# Side-chain replacements in a minibinder against FlgN

The site on the FlgN protein of *Methylocapsa palsarum* is a long, mostly helical surface rich in leucine, isoleucine and valine, with charged and polar groups scattered among them. A binder has to cover the nonpolar side chains while leaving the polar ones either a partner or access to water.

Target sequence: MWNDRDTEANAAQGELRIILNAFINSVERLEEVLEHETILLKQHKPIALYDFNHKKSHGLLEFSRAMIALRALDPAAADSTANAPLIRLRSKLNENLTILQTHLEAVGAVAASIARAIQEHDSDGTYSQSINTNGRQR

Starting binder: MRRRRRRVLMRAYEYASQMYFPLFLYIMIDPDGDGDSEGLRELAEEIEKFMSEIERELEEEEER

Backbone model:
């Protein structure tokens, strides 16, 4: 018949667009925090790392709320539309992790002890974890 | 000597704390990745244990 169902669908589309924009904005804010920290770490400037934790926690909460809302409204749209922003965010996370790990390793024996314990896990799993995770084939 | 050890512990704690965030976020946005998520989750747990040990050691120094 007419558009009574279309009116409800149009309202849902409008809500989806708002939530998608909020999600994309939250990703961009996380990227900005990560890029800023990464740049300062690469310049070896003394930075207030603890103050960055506050910005990161706030950004994570905002992102988590937006992601949950998006998946609740339209899971298919979340998977398809959010893909490119999330790939970009993941790249920034890898860069941030790498530079943080470099600094941690440079701090001394305590950091080296962590890295060695992690390497022992990887070494213990090198022949069993990297290839055989699903099969455990020794 | 004690001041140097405390300074190294605090710096290691700060960097470890900063690593926890990108590790956790990476796992959250790529739970079904190429398998790196499982290893990263284990790394995040090891970092959390490490930070807890540092907190414990710093607390003991204050009680003295």
């Amino acid at each position: 018949m007419w558009n009574d169902r279309d009116t409800e669908a149009n309202a849902a589309q409008g809500e989806l667009r708002i939530i998608l924009n909020a999600f994309i904005n939250s990703v961009e804010r996380l990227e900005e925090v990560l890029e800023h920290e990464t740049i300062l770490l690469k310049q070896h400037k003394p930075i207030a790392l603890y103050d960055f934790n506050h910005k990161k926690s706030h950004g994570l909460l905002e992102f988590s709320r937006a992601m949950i809302a998006l998946r609740a409204l339209d899971p298919a749209a979340a998977d398809s539309t959010a893909n490119a922003p999330l790939i970009r965010l993941r790249s920034k996370l890898n860069e941030n992790l790498t530079i943080l790990q470099t600094h941690l390793e440079a701090v001394g024996a305590v950091a080296a002890s962590i890295a060695r314990a992690i390497q022992e896990h990887d070494s213990d799993g090198t022949y069993s974890q990297s290839i055989n995770t699903n099969g455990r084939q020794r | 000597m004690r001041r140097r050890r405390r300074r190294v512990l605090m710096r290691a704690y700060e960097y470890a704390s900063q690593m926890y965030f990108p590790l956790f976020l990476y796992i959250m946005i790529d739970p079904d990745g190429d398998g790196d998520s499982e290893g990263l989750r284990e790394l995040a747990e090891e970092i959390e244990k490490f930070m807890s040990e540092i907190e414990r050691e710093l607390e003991e120094e204050e009680e003295r």

All structures and binding effects described here are computed predictions, not experimental findings.

The 64-residue binder has two helices, and the first lies along the target. Each mutant is made from, and compared with, the best design so far, called the template. Replacements are always in the binder, and target residues are marked as such.

## Tyr26 to Lys, Met28 to Ile

With lysine in place of Tyr26 and isoleucine in place of Met28, interaction with the target is predicted to be favoured. Late in the first helix, Tyr26 rests against target Arg90, Leu93 and Asn94. Lysine keeps the Leu93 contact and hydrogen-bonds to Asn94, which suits a hydrocarbon stem with a polar tip. Ile28 only grazes target Leu60 and Phe63, whereas methionine lies against Phe63. The new hydrogen bond may explain the gain, but neither replacement is tested alone. Both enter the template.

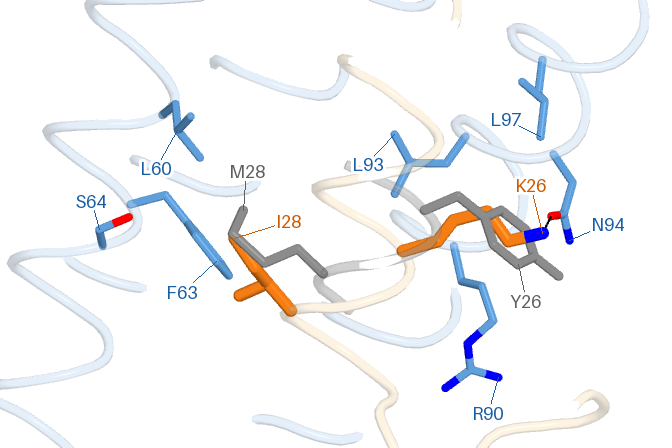
Positions 26 and 28 with the old tyrosine and methionine in gray, the new lysine and isoleucine in orange, and target residues including Phe63, Leu93 and Asn94 in blue. Each close-up shows one of several predicted models, with close polar atoms joined by dashes; some don't hold up in repeat predictions, and the text doesn't count them.

## Met1 to Arg, Ile29 to Val

If the binder takes arginine in place of Met1 and valine in place of Ile29, predicted binding goes down. The terminal methionine covers target Ile114 and Ile118, while arginine merely brushes Ile118. At the other end of the helix, the shorter valine keeps target Phe63 and Leu86 but loses Arg90. Either loss of coverage could be responsible, and the template stands.

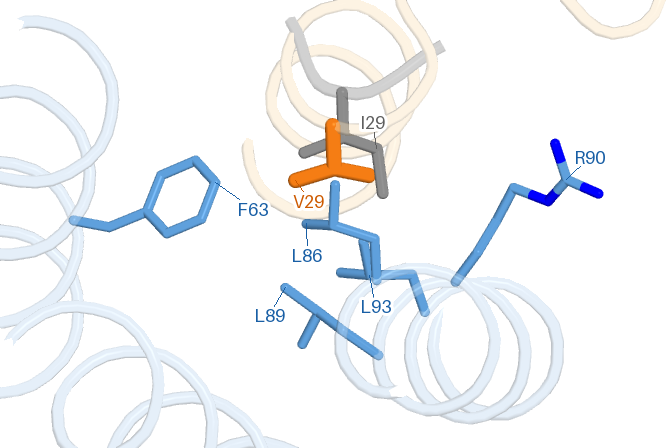
Valine in place of Ile29, near target Phe63, Leu86 and Arg90.

## Glu46 to Ile

Against the template, the mutant with isoleucine in place of Glu46 is modelled as weaker. Neither side chain at this second-helix position holds a lasting contact with FlgN. Elsewhere, packing is lost between binder Met1 and target Ile114, and between binder Asp30 and target Arg90. The effect appears indirect, and glutamate stays.

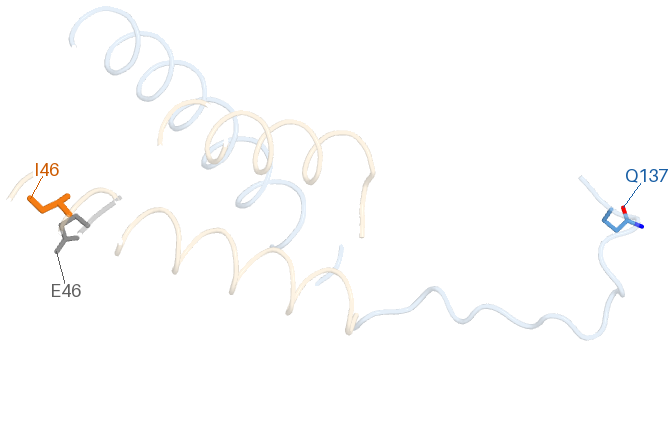
Isoleucine in place of Glu46, with target Gln137.

## Glu14 to Val

Valine in place of Glu14 merits a look because it is predicted to impair binding. In the first helix, valine settles against target Leu49, which glutamate only skims. However, binder Met1 and Arg5 lose target Ile114, and binder Asp30 no longer packs against target Arg90. The local gain seems too small to offset these losses, so valine is dropped.

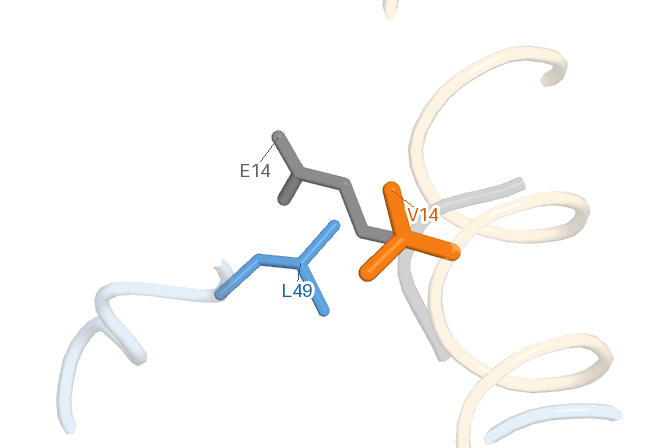
Valine in place of Glu14, beside target Leu49.

## Glu46 to Asp

The mutant with aspartate in place of Glu46 is expected to bind about as well as the template. Neither acid engages the target, and lost packing by binder Phe21 and Asp30 carries no evident cost. Together with the isoleucine result, this suggests that position 46 prefers an acidic or polar group. The template is unchanged.

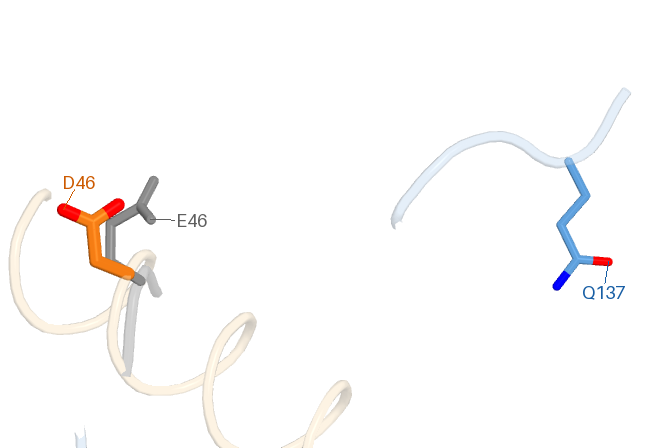
Aspartate in place of Glu46, with target Gln137.

## Ala12 to Lys

For lysine in place of Ala12, the computed verdict is strongly destabilizing for binding. Alanine, in the first helix, lightly touches target Leu104 and Val107, whereas lysine finds no stable partner. The binder shifts, gaining contacts through Phe21, Leu25 and Ile29 while its N-terminal residues leave target Ile114. A long, charged side chain probably cannot fit against this nonpolar patch, and alanine is retained.

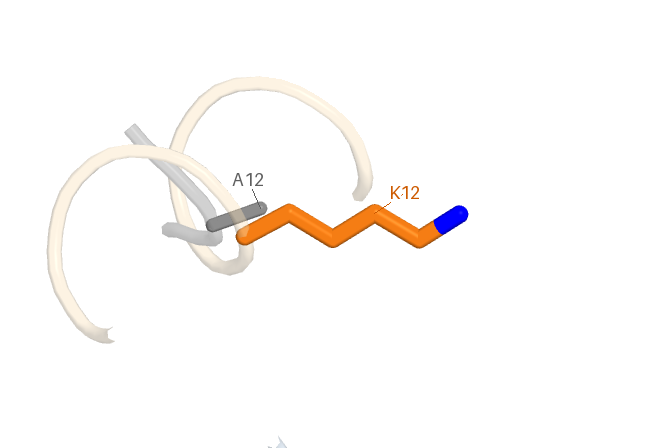
Lysine in place of Ala12, with the old binder laid onto the new pose and no target residue near enough to draw.

## Pro22 to Arg, Phe24 to Leu

With arginine in place of Pro22 and leucine in place of Phe24, the interaction is predicted to be heavily disfavoured. In the template's first helix, Pro22 sits against target Leu93 and Leu97, and Phe24 against target Leu60. The mutant cannot be placed reliably and is discarded. A bulky charge among leucines is a plausible cause, though this pair does not isolate it.

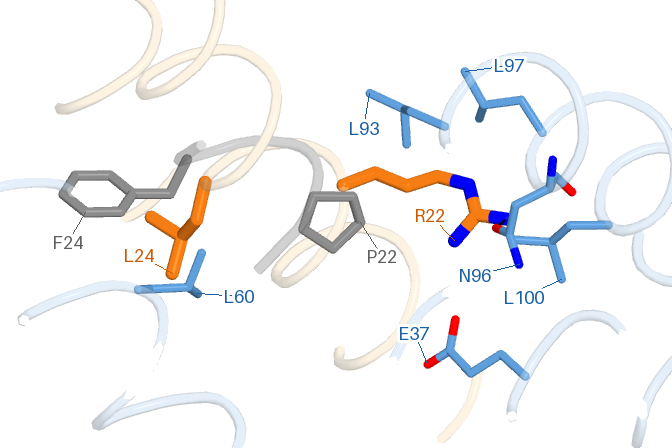
Arginine in place of Pro22 and leucine in place of Phe24, with target Leu60, Leu93 and Leu97.

## Tyr15 to Thr, Glu53 to Tyr

If threonine is put in place of Tyr15 and tyrosine in place of Glu53, predicted binding falls sharply. Midway along the first helix, Tyr15 spans target Leu49, His103, Leu104 and Val107 and hydrogen-bonds to His103. Glu53, in the second helix, has no regular target partner. The mutant's position is uncertain, perhaps because threonine lacks the ring's reach. Neither replacement is kept.

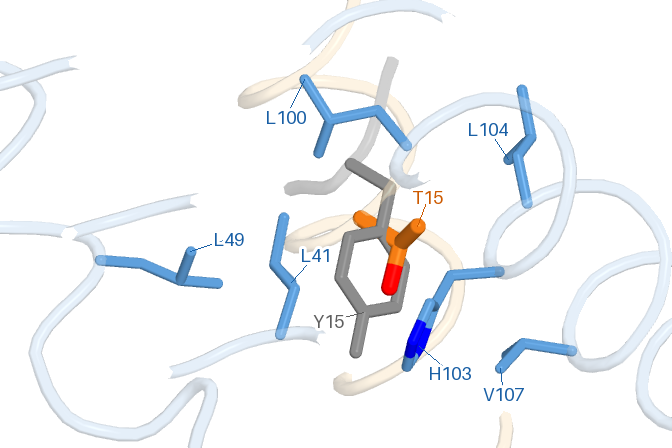
Threonine in place of Tyr15, with target Leu49, His103, Leu104 and Val107.

## Glu14 to Trp, Tyr15 to Val

Compared with the template, the mutant with tryptophan in place of Glu14 and valine in place of Tyr15 is modelled as far weaker. Tryptophan covers target Ile47 and Leu49, more than glutamate does. Valine meets target Leu100, His103 and Leu104 but gives up Val107 and the hydrogen bond to His103. Binder Asp30 also loses its salt bridge to target Arg90. A ring next door apparently cannot stand in for Tyr15, and the pair is dropped.

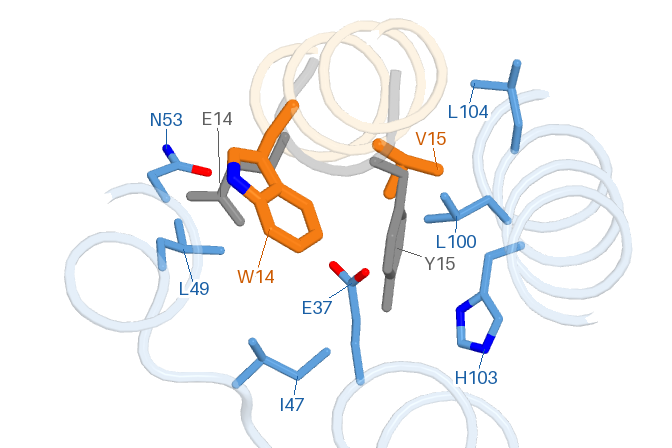
Tryptophan in place of Glu14 and valine in place of Tyr15, with target Ile47, Leu49, His103 and Leu104.

## Gln18 to Val, Glu53 to Val

Valine in place of both Gln18 and Glu53 is of interest because it severely impairs predicted binding. Gln18, in the first helix, lies against target Leu49 and Leu100 and hydrogen-bonds to target Asn53 and Lys56. Valine's side chain cannot form such bonds, and its branching is unfavourable in helices at either position. With no dependable model of the complex, these explanations remain inferences. The template stands.

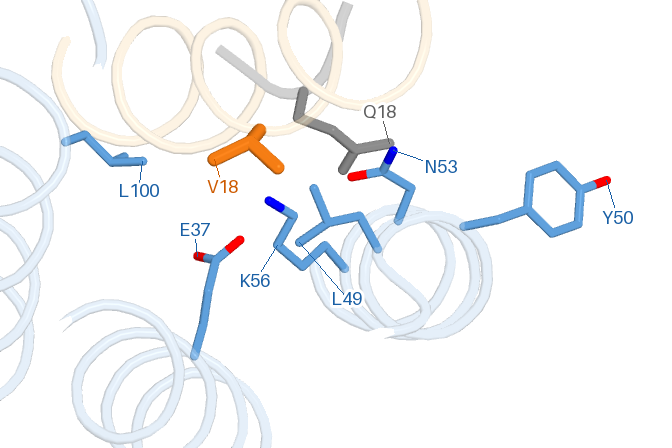
Valine in place of Gln18, with target Leu49, Asn53, Lys56 and Leu100.

## Gln18 to Met, Phe50 to Trp

The mutant with methionine in place of Gln18 and tryptophan in place of Phe50 is expected to bind less avidly than the template. Methionine keeps target Leu49 and Leu100 and has a backbone hydrogen bond with Lys56, but none with Asn53. In the second helix, tryptophan loses phenylalanine's contact with target Leu104. The binder shifts, bringing its Glu14 to target Tyr50 and Asn53 and lifting its N-terminus off target Ile114. Either replacement could be at fault, and neither is kept.

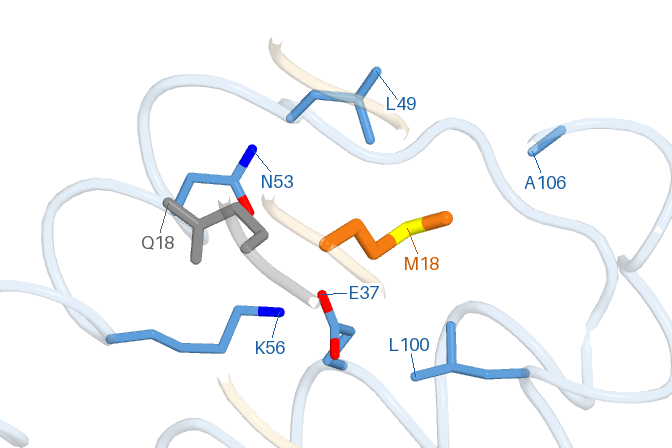
Methionine in place of Gln18, with the old binder laid onto the new pose, near target Leu49, Lys56 and Leu100.

## Gln18 to Lys, Leu43 to His

For lysine in place of Gln18 and histidine in place of Leu43, the computed verdict is stabilizing for binding. Lysine trades glutamine's hydrogen bonds for a salt bridge to target Glu37 and still touches target Leu100, although it lies near the like charge of target Lys56. His43 hydrogen-bonds to target Gln101 from the second helix, where leucine has no steady partner. Binder Leu23 also regains target Leu97. Both new polar pairings may contribute, and both replacements join the template.

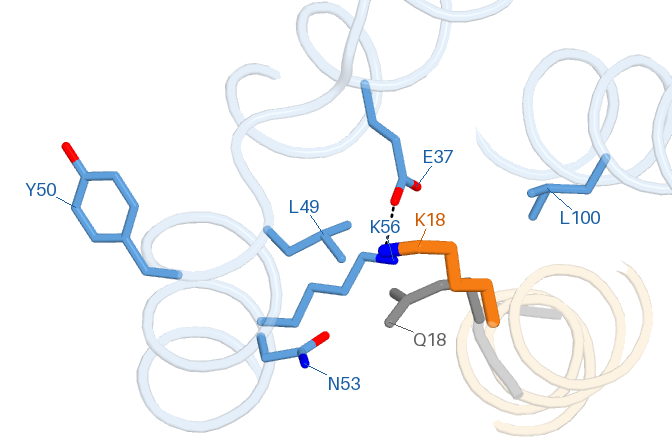
Lysine in place of Gln18, with target Glu37, Lys56 and Leu100.

## Tyr15 to Asn, Asp30 to Tyr

With asparagine in place of Tyr15 and tyrosine in place of Asp30, the interaction is predicted to be strongly disfavoured. In this template, Tyr15 contacts target Leu41, His103, Leu104 and Val107, while the loop residue Asp30 only grazes target Arg90. No trustworthy arrangement emerges for the mutant, which is set aside. Loss of the ring at 15 is again the suspect, though never tested alone.

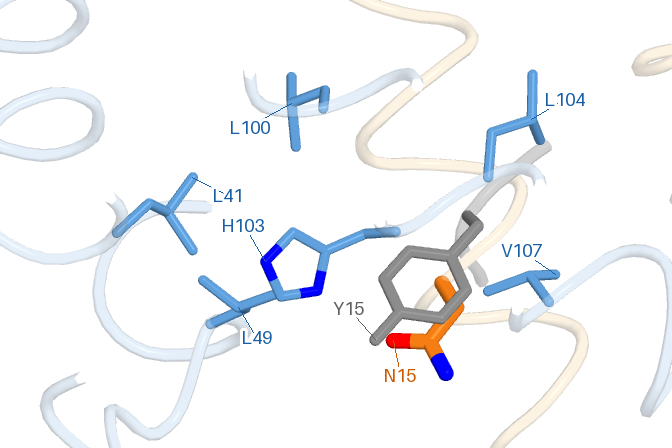
Asparagine in place of Tyr15, with target Leu41, His103, Leu104 and Val107.

## Arg5 to Tyr

If the binder carries tyrosine in place of Arg5, predicted binding goes up. Early in the first helix, arginine reaches target Ile114 and Ile118. Tyrosine keeps both and adds target Ala111 and Ala115, while binder Leu25 gains target Leu30. An uncharged ring probably suits this patch, where small alanines leave room beside the isoleucines. Tyr5 is carried forward.

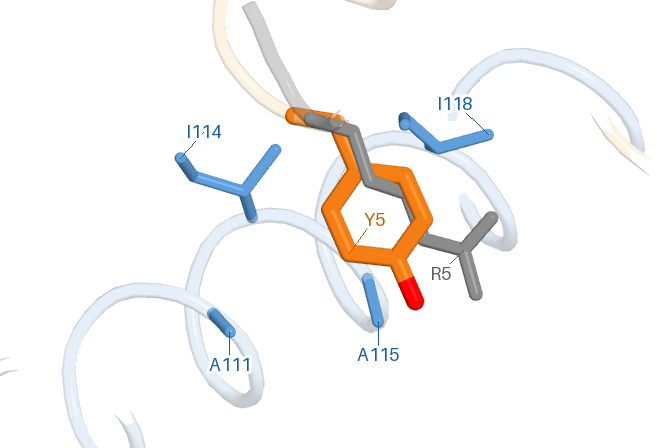
Tyrosine in place of Arg5, with target Ala111, Ile114, Ala115 and Ile118.

## Ala16 to Leu, Phe24 to Lys

Relative to the template, the mutant with leucine in place of Ala16 and lysine in place of Phe24 is modelled as much weaker. These first-helix positions face target Leu104 and Leu60, respectively. The mutant's contacts cannot be assigned with confidence, but crowding at 16 and a charge beside a target leucine are both possible causes. The template is retained.

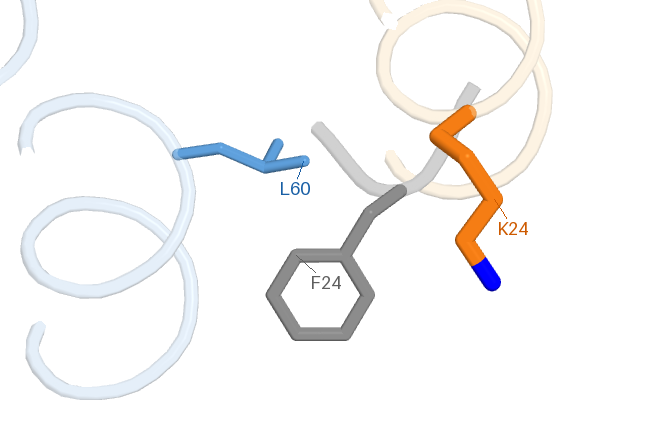
Lysine in place of Phe24, with target Leu60.

## Pro31 to Gly

Glycine in place of Pro31 is worth noting because it leaves predicted binding essentially unmoved. Neither residue makes a persistent target contact, so the interface seems indifferent to added flexibility at this point in the loop. Proline stays.

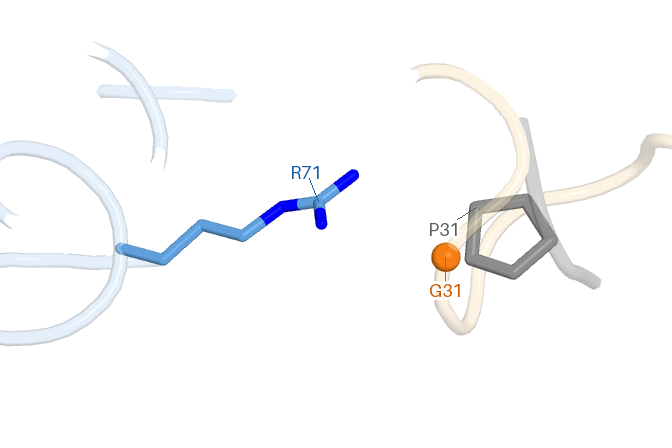
Glycine in place of Pro31, with target Arg71.

## Ala16 to Leu, Glu55 to Ala

The mutant with leucine in place of Ala16 and alanine in place of Glu55 is expected to bind far less avidly than the template. Leucine still touches target Leu104, but binder Phe50 loses that residue and binder Arg2 loses target Ile118. Gains at binder Phe21, Leu25 and Ile28 do not compensate. Position 55, in the second helix, has no steady target contact either way. Both Leu16 mutants fare badly, which suggests crowding without proving it. Neither replacement is adopted.

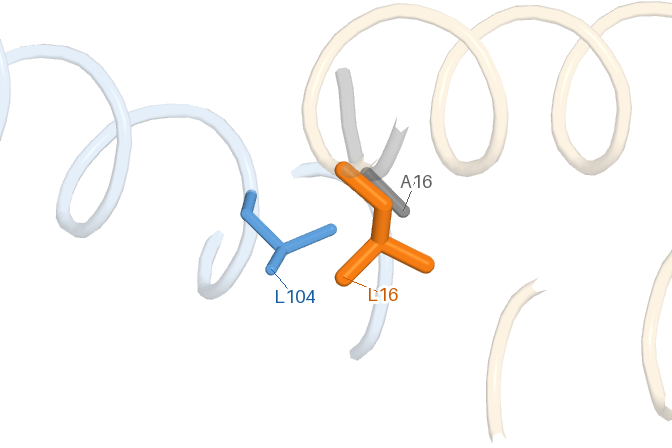
Leucine in place of Ala16, beside target Leu104.

## Phe24 to Leu, Phe50 to Met

For leucine in place of Phe24 and methionine in place of Phe50, the computed verdict is neutral for binding. Methionine preserves the contact with target Leu104. Leucine hardly reaches target Leu60, but binder Phe21 picks it up. This tolerance points to Arg22 as the likelier problem in the earlier Leu24 mutant. The template keeps both phenylalanines.

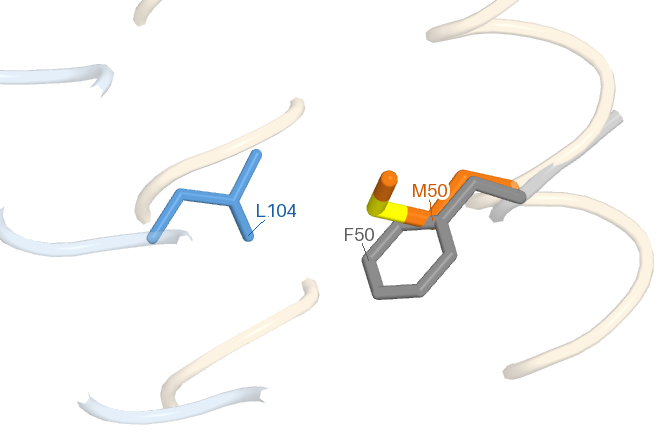
Methionine in place of Phe50, beside target Leu104.

## The resulting design and what FlgN favours

The best design carries Tyr5, Lys18, Lys26, Ile28 and His43. It is predicted to bind far better than the starting binder, and its interface is modelled with confidence.

Final sequence: MRRRYRRVLMRAYEYASKMYFPLFLKIIIDPDGDGDSEGLREHAEEIEKFMSEIERELEEEEER

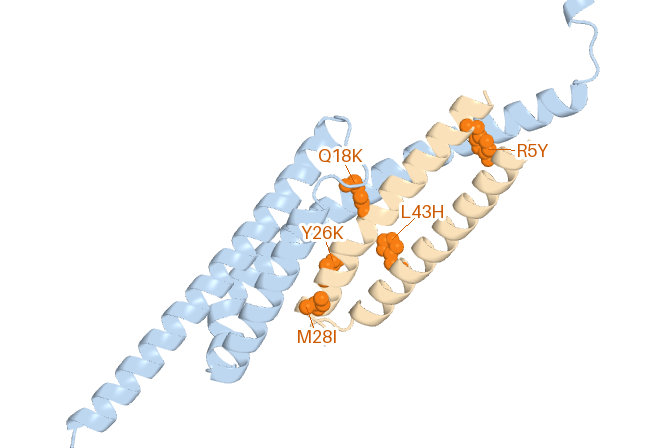
The final complex, with the target in pale blue, the binder in pale orange and side chains that differ from the start as orange spheres.

The predictions favour a continuous, largely nonpolar face on the binder's first helix. It includes a ring at position 5 over the target patch from Ala111 to Ile118, and tyrosine at 15 against target His103 and its nonpolar neighbours. Binder Met1, Val8, Met19, Phe21, Leu25 and Ile29 extend the coverage, supported by a nonpolar residue at 50.

Polar groups are favoured where they have partners: binder Lys18 with target Glu37, Lys26 with target Asn94 and His43 with target Gln101, although none of these is tested alone. Binder Asp30 pairs with target Arg90 at one end of the site, and binder Arg2 and Arg64 with target Asp122 at the other.

The predictions argue against lysine at 12, valine at 14 and isoleucine at 46. Less directly, the paired replacements favour keeping 16 and 22 compact and avoiding short side chains at 15 and 18.